The target is CheY, a bacterial chemotaxis protein, here from Hymenobacteraceae. The site is a largely hydrophobic surface where strands meet flanking helices, and the binder is an 85-residue, three-helix miniprotein.

Target sequence: MNSKNTPILLVEDDPLDVENIRRAFKAQGMENKVYVASTGTMALDMLLGTSEEVLSPAPKIILLDLNLPGMGGLEVLQAIRANHALRSCSVFVMTSSHDEKDVLNAYDLNVAGYIVKPIQYGSYTETVATLNSFWELIELPN

Starting binder: SDEENIKFVRKLVKNLKEAKELTEELKKEGMTKKNLRRILQFIFLQFLLIGLALHFMSPEAKEEVREEIKKVWEELVELFEEMAQ

The predicted pose of the binder on its target:
């Protein structure tokens, strides 16, 4: 990947999803530092908190699961977009449904991309819908 | 560099082609829910990584790999549509 030293913040509460993403990055030879926030509050502390909480250097890539316990991922994204210092961050959203995509559009919350996570692994019909969502990520102009 | 990202994307496309072949082989043996979950998670991760790489590429570099990505995506959709019937 072109920005080999760019830190990545992964905001994800499911430890299995975290492990799978870390393994995929490692398997593909990505050397980027990956920080993990298991809650929305932790993510905001790492992005906007005190000098002891905030990541240095700031991550340029944020992988954000909207389906978080407590403070939801939409709240995290809104806080990121409200802060001028974080304008250069590229946010990739992982959603559980297309409904969450419509909410992002309604709030005019620009993201670098979004992808629907596979929820039902035993349904081929759900699999086709999930695969179609992957093309939306590929067609984004940025 | 665009050259590095193109090579990275092509590796991920190759991984997707291998996942398609594995899916076809597992279908012959009787696809279990566990194996379907693992395959879908793997495919999801490859497309996520492709999306990340494309974000850092020039329009020219994106265009160079676009048809390769589209082809494997279409093949995966077709495969799972056949399995859904």
């Amino acid at each position: 990947m072109n920005s080999k030293n760019t830190p990545i913040l992964l905001v994800e509460d499911d430890p299995l999803d975290v492990e799978n993403i870390r393994r995929a990055f490692k398997a593909q030879g990505m050397e980027n530092k990956v920080y993990v926030a298991s809650t929305g509050t932790m993510a905001l502390d790492m992005l906007l908190g005190t000098s002891e909480e905030v990541l240095s250097p700031a991550p340029k890539i944020i992988l954000l699961d909207l389906n978080l316990p407590g403070m939801g991922g939409l709240e995290v994204l809104q806080a990121i977009r409200a802060n001028h210092a974080l304008r250069s961050c590229s946010v990739f959203v992982m959603t559980s449904s297309h409904d969450e995509k419509d909410v992002l559009n309604a709030y005019d919350l620009n993201v670098a991309g979004y992808i629907v996570k596979p929820i039902q692994y035993g349904s081929y019909t759900e699999t086709v819908a999930t695969l179609n969502s992957f093309w939306e990520l590929i067609e984004l102009p940025n | 560099s665009d050259e590095e990202n193109i090579k990275f994307v092509r590796k991920l496309v190759k991984n997707l082609k291998e996942a398609k072949e594995l899916t076809e082989e597992l279908k012959k043996e009787g696809m279990t829910k566990k194996n379907l979950r693992r395959i879908l998670q793997f495919i999801f991760l490859q497309f996520l990584l492709i999306g990340l790489a494309l974000h850092f590429m020039s329009p020219e570099a994106k265009e160079e790999v676009r048809e390769e990505i589209k082809k494997v995506w279409e093949e995966l959709v077709e495969l799972f549509e056949e399995m859904a019937q």

All structures and binding outcomes here are computer predictions, not measurements. Each step alters the reference, the best design so far. Substituted residues are the binder's, and the partners they touch are the target's.

Does changing leucine 12 to glutamate, beside Gln28, and alanine 84 to serine, against Tyr124, leave binding unchanged? No, predicted binding goes down. Both keep their partners, and Glu12 adds a hydrogen bond to Gln28, which may not repay the loss of nonpolar surface.

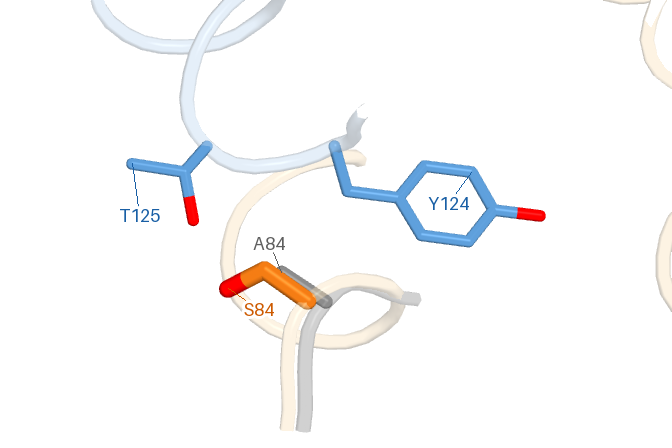
Alanine 84 to serine near Tyr124, with the old side chain gray, the new one orange and target residues blue. In every panel, a dashed line is a polar contact in that particular model; the text counts only contacts that most of the models share.

Is binding gained or reduced with glycine 51 to leucine and leucine 54 to tyrosine? In the central helix, Gly51 only grazes Phe92, Leu137 and Ile138, while Leu54 rests on Ile138. Binding is predicted to be gained, and this becomes the reference. Leu51 nestles among Phe92, Ile115, Phe134 and Leu137, probably filling a hydrophobic gap, and Tyr54 hydrogen-bonds to the Ile138 backbone. Either could contribute.

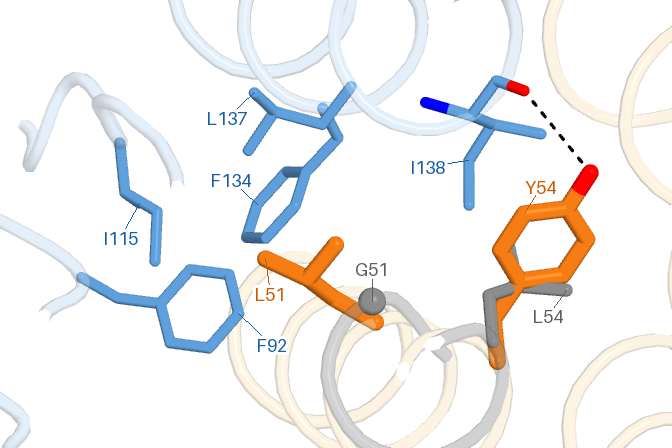
Glycine 51 to leucine and leucine 54 to tyrosine, with Phe92, Ile115, Phe134 and Ile138.

True or false: leucine 49 to valine with histidine 55 to serine changes binding very little? Leu49 touches Ala24, Phe25 and Gln28; His55 lies on Phe92 and hydrogen-bonds to Ser90. False; modelled binding deteriorates. Val49 keeps those partners and adds Met30, so the likelier cause is short Ser55, which loses the hydrogen bond and hardly reaches Phe92.

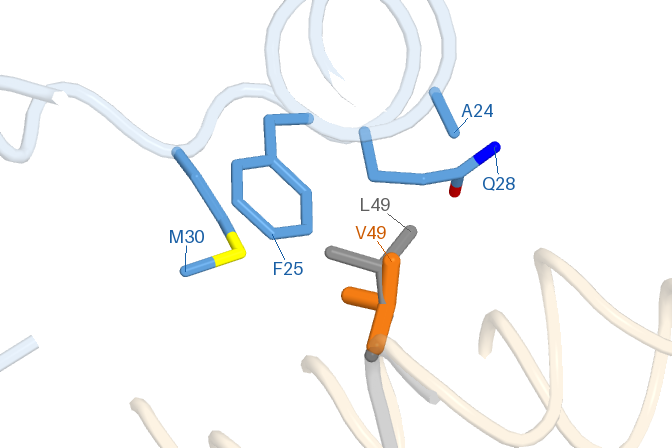
Leucine 49 to valine, with Ala24, Phe25, Gln28 and Met30.

Would you expect phenylalanine 44 to leucine and leucine 76 to isoleucine to destabilise the complex? Phe44 sits among Ile115, Lys117, Pro118, Thr130 and Phe134; Leu76 skims Leu131. Yes, the complex is predicted to be greatly destabilised. Ile76 remains peripheral, while Leu44 gains Val116 but loses Ile115, Lys117 and Thr130, suggesting that this pocket needs a broad ring.

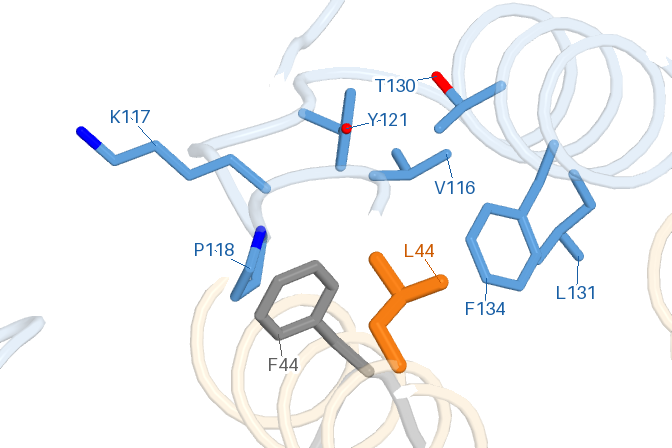
Phenylalanine 44 to leucine, with Lys117, Pro118 and Phe134.

Does changing phenylalanine 44 to histidine, in that same pocket, and isoleucine 69 to valine, against Trp135 and Ile138, leave binding unchanged? No, computed binding falls. His44 hydrogen-bonds to Tyr121 and keeps Phe134 but leaves the rest of the pocket, and Val69 loses Ile138. Smaller side chains probably cover these surfaces less well.

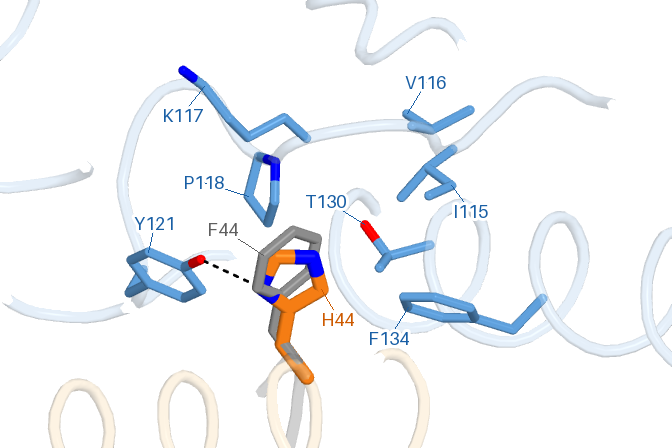
Phenylalanine 44 to histidine, with Ile115, Tyr121 and Phe134.

Is binding gained or reduced with leucine 49 to methionine, against Ala24, Phe25 and Gln28, and lysine 62 to arginine, where the lysine hydrogen-bonds to Asn142? The prediction is a gain, so both substitutions join the reference. Met49 adds Met30, while Arg62 touches Asn142 without that bond. Flexible methionine may fit better, but valine also reaches Met30, so that contact alone is an incomplete explanation.

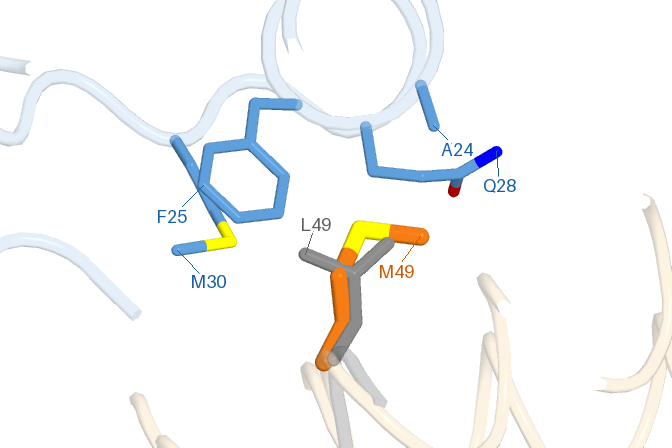
Leucine 49 to methionine, with Ala24, Phe25, Gln28 and Met30.

True or false: arginine 37 to proline with isoleucine 43 to threonine changes binding very little? The originals only brush Gln120 and Leu131, respectively. True, as predicted, and the reference stands. Neither newcomer makes a lasting contact. Proline usually strains a helix, but there seems little interface to lose here.

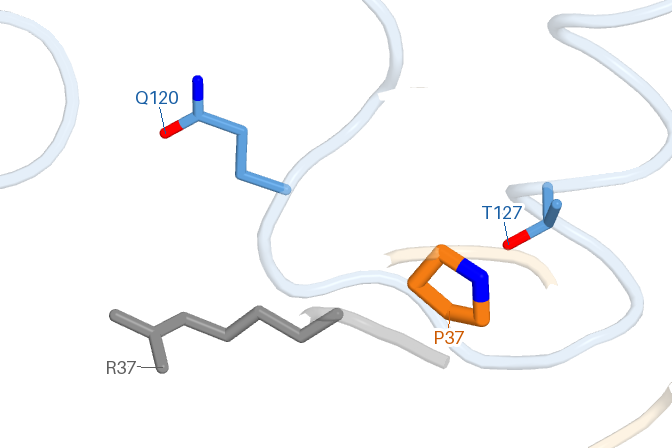
Arginine 37 to proline, with Gln120 and Thr127.

Would you expect leucine 51 to tyrosine and alanine 53 to isoleucine to destabilise the complex? Leu51 contacts Phe92, Ile115, Phe134 and Leu137; Ala53 scarcely meets Met1. Yes, the modelled complex is much less stable. Tyr51 hydrogen-bonds to the Ala112 backbone but gives up Ile115 and Phe134, while Ile53 stays marginal. Tyrosine is probably too bulky for this space.

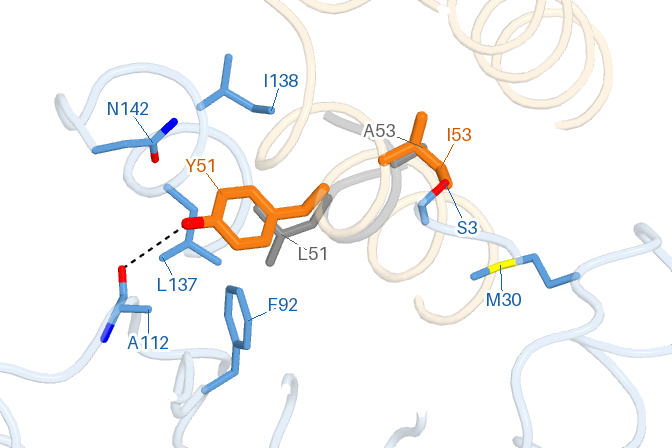
Leucine 51 to tyrosine and alanine 53 to isoleucine, with Met30, Phe92, Ala112 and Leu137.

Does changing leucine 52 to glutamate and tyrosine 54 to phenylalanine leave binding unchanged? Leu52 lies among Met1, Phe25, Ile61 and Phe92; Tyr54 touches Ile138 and hydrogen-bonds to its backbone. No, predicted binding drops sharply, with no reliable placement of the binder. Burying a charge among hydrophobic residues is the likely problem, though losing the tyrosine hydroxyl may add to it.

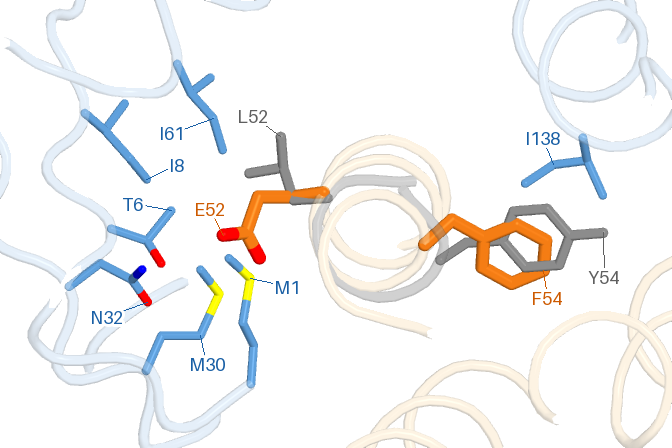
Leucine 52 to glutamate and tyrosine 54 to phenylalanine, laid onto the earlier design's pose near Ile61 and Ile138.

Is binding gained or reduced with phenylalanine 56 to lysine, against Met1, Thr6 and Ile61, and leucine 76 to glutamate, at the edge of Leu131? It is heavily reduced in the prediction. Lys56 trades its partners for Ser3, and Glu76 presses against Leu131. Both put charge where hydrophobic side chains presumably fit better.

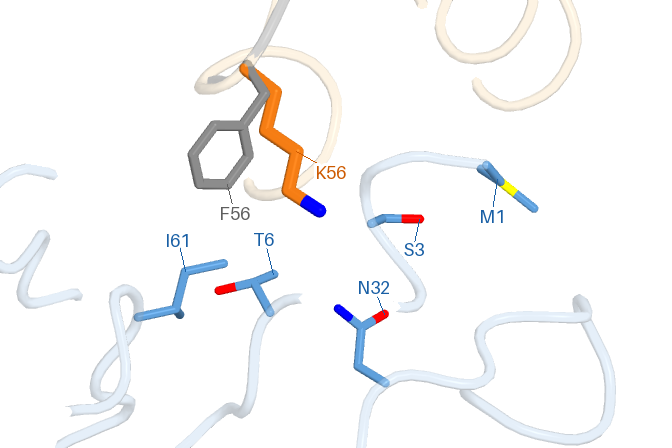
Phenylalanine 56 to lysine, with Met1, Ser3, Thr6 and Ile61.

True or false: methionine 49 to tyrosine with leucine 52 to asparagine changes binding very little? Both originals touch Phe25, with Met49 extending to Ala24, Gln28 and Met30, and Leu52 to Met1, Ile61 and Phe92. False; computed binding deteriorates severely, and no dependable arrangement emerges. Even an uncharged polar group may be unwelcome at 52, although Tyr49 could also crowd the interface.

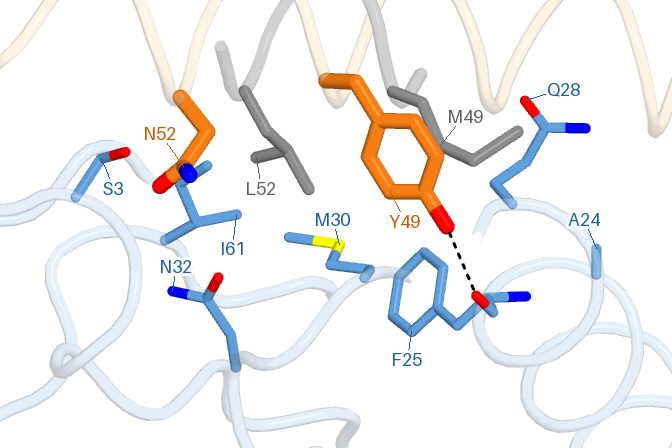
Leucine 52 to asparagine and methionine 49 to tyrosine, with Phe25, Met30 and Ile61.

Would you expect leucine 36 to valine, against Gly122 and Tyr124, and phenylalanine 56 to leucine, against Met1, Thr6 and Ile61, to destabilise the complex? No, predicted stability stays about the same, and the reference is kept. Val36 retains Tyr124, and Leu56 retains Met1 and Thr6. Smaller hydrophobic residues apparently suffice at both places.

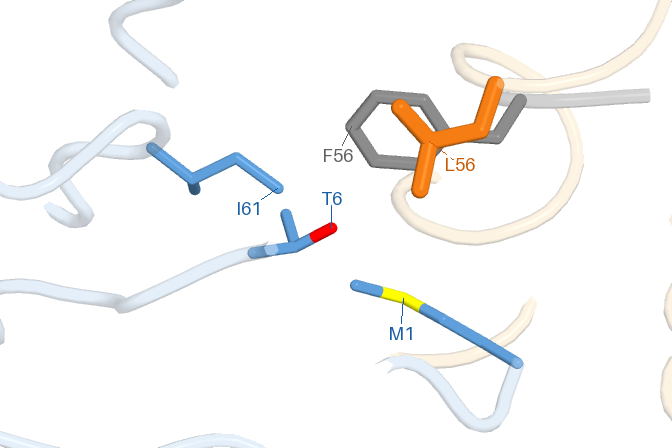
Phenylalanine 56 to leucine, with Met1, Thr6 and Ile61.

Does changing lysine 33 to tyrosine and valine 77 to lysine leave binding unchanged? Lys33 has no regular partner, and Val77 touches Leu131. No, modelled binding goes up, making this the reference. The binder shifts: Tyr33 meets Ser123, Tyr124 and Thr127 and hydrogen-bonds to the Gly122 backbone, while Lys77 lies against Trp135. The benefit could come from either substitution or from the repositioning.

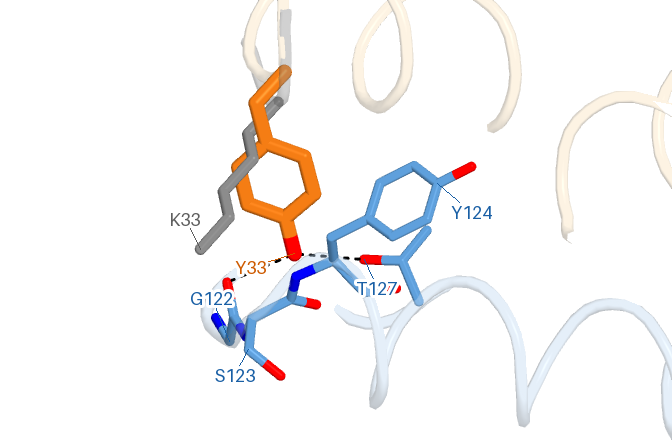
Lysine 33 to tyrosine near Gly122, Tyr124 and Thr127, with the old binder laid onto the new pose.

Is binding gained or reduced with asparagine 15 to phenylalanine and phenylalanine 56 to tyrosine? Asn15 hydrogen-bonds to Gln28, and Phe56 now touches Ser3 and Ile61. Predicted binding is reduced. Phe15 meets Gln28 but cannot make that bond, and Tyr56 keeps only Ile61. The lost bond or the added hydroxyl may be responsible.

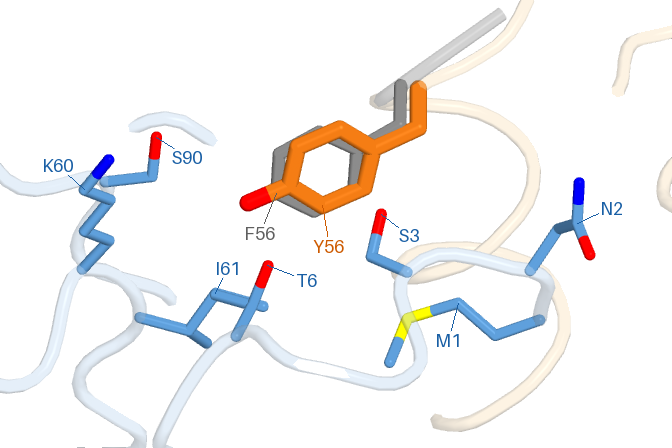
Phenylalanine 56 to tyrosine, with Ser3 and Ile61.

True or false: leucine 45 to valine with leucine 48 to lysine changes binding very little? Leu45 covers Asn20, Ile21 and Ala24; Leu48 reaches Ile21, Leu63 and Ile115. False; predicted binding is far weaker, and the binder's position becomes uncertain. Lysine probably forces charge into the hydrophobic centre, and the shorter valine may compound the damage.

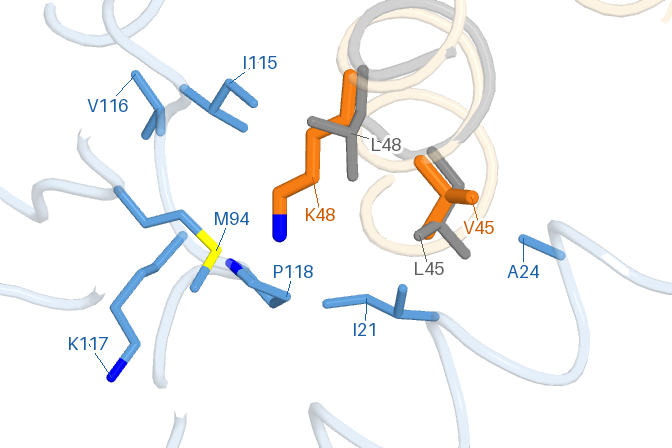
Leucine 48 to lysine and leucine 45 to valine, with Ile21, Ala24 and Ile115.

Would you expect tyrosine 33 to threonine and lysine 77 to tyrosine to destabilise the complex? Tyr33 engages Gly122, Ser123, Tyr124 and Thr127, and Lys77 touches Trp135. No, computed stability is about the same, so the reference remains. Thr33 only grazes those partners, while Tyr77 keeps Trp135. Either the Tyr33 contacts are dispensable or the new ring at 77 compensates.

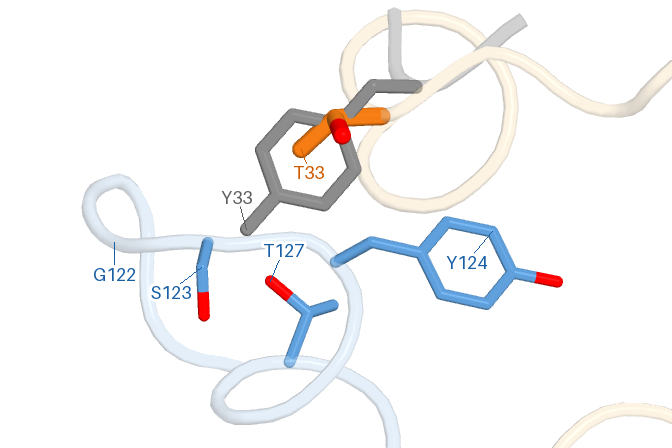
Tyrosine 33 to threonine, with Gly122, Ser123, Tyr124 and Thr127.

Does changing glutamate 4 to lysine, loosely beside Asn2, and leucine 51 to valine, now against Ile115 and Ile138, leave binding unchanged? No, predicted binding declines. Lys4 finds no consistent partner, and Val51 exchanges both isoleucines for Phe92. Valine is probably too short for the space leucine fills.

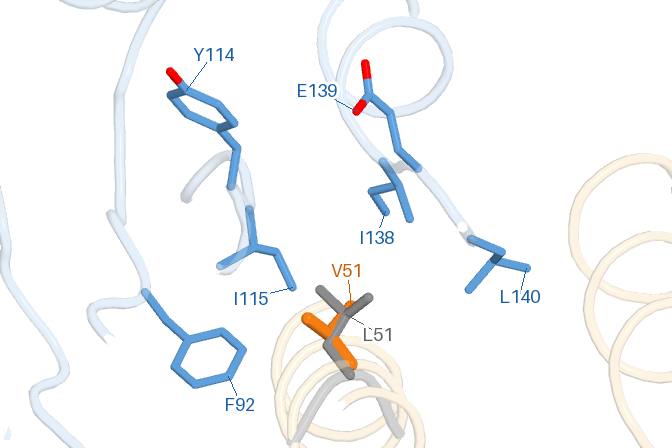
Leucine 51 to valine, with Phe92, Ile115 and Ile138.

The best design overall carries Tyr33, Met49, Leu51, Tyr54, Arg62 and Lys77. It is predicted to bind far better than the start, with a confidently modelled interface.

Final binder: SDEENIKFVRKLVKNLKEAKELTEELKKEGMTYKNLRRILQFIFLQFLMILLAYHFMSPEAREEVREEIKKVWEELKELFEEMAQ

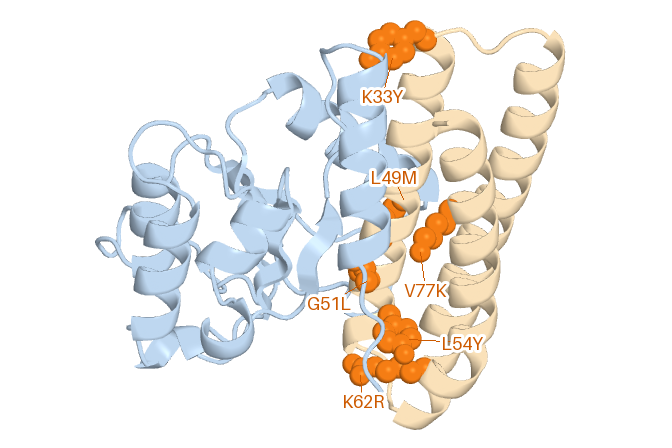
The whole final complex, with the target pale blue, the binder pale orange and side chains that differ from the start as orange spheres.

The predictions favor a binder whose central helix presents well-fitted hydrophobic side chains: phenylalanine at 44 for the target's Ile115, Pro118 and Phe134, leucines at 45 and 48 around its Ile21, and leucine at 52 against its Phe25 and Phe92. Position 51 appears to need leucine's intermediate size, methionine suits 49, and 56 accepts phenylalanine or leucine.

Around this core, the favored design offers hydrogen bonds from Asn15 to the target's Gln28, His55 to its Ser90, and Tyr54 and Arg62 to its C-terminal backbone. Positions 33, 37, 43 and 77 look more forgiving. Since every substitution is tested in a pair, individual preferences are inferences, but the predictions argue against charge at 48, 52 or 56, polarity at 52, shrinking 44, and trading hydrophobic contact for a hydrogen bond.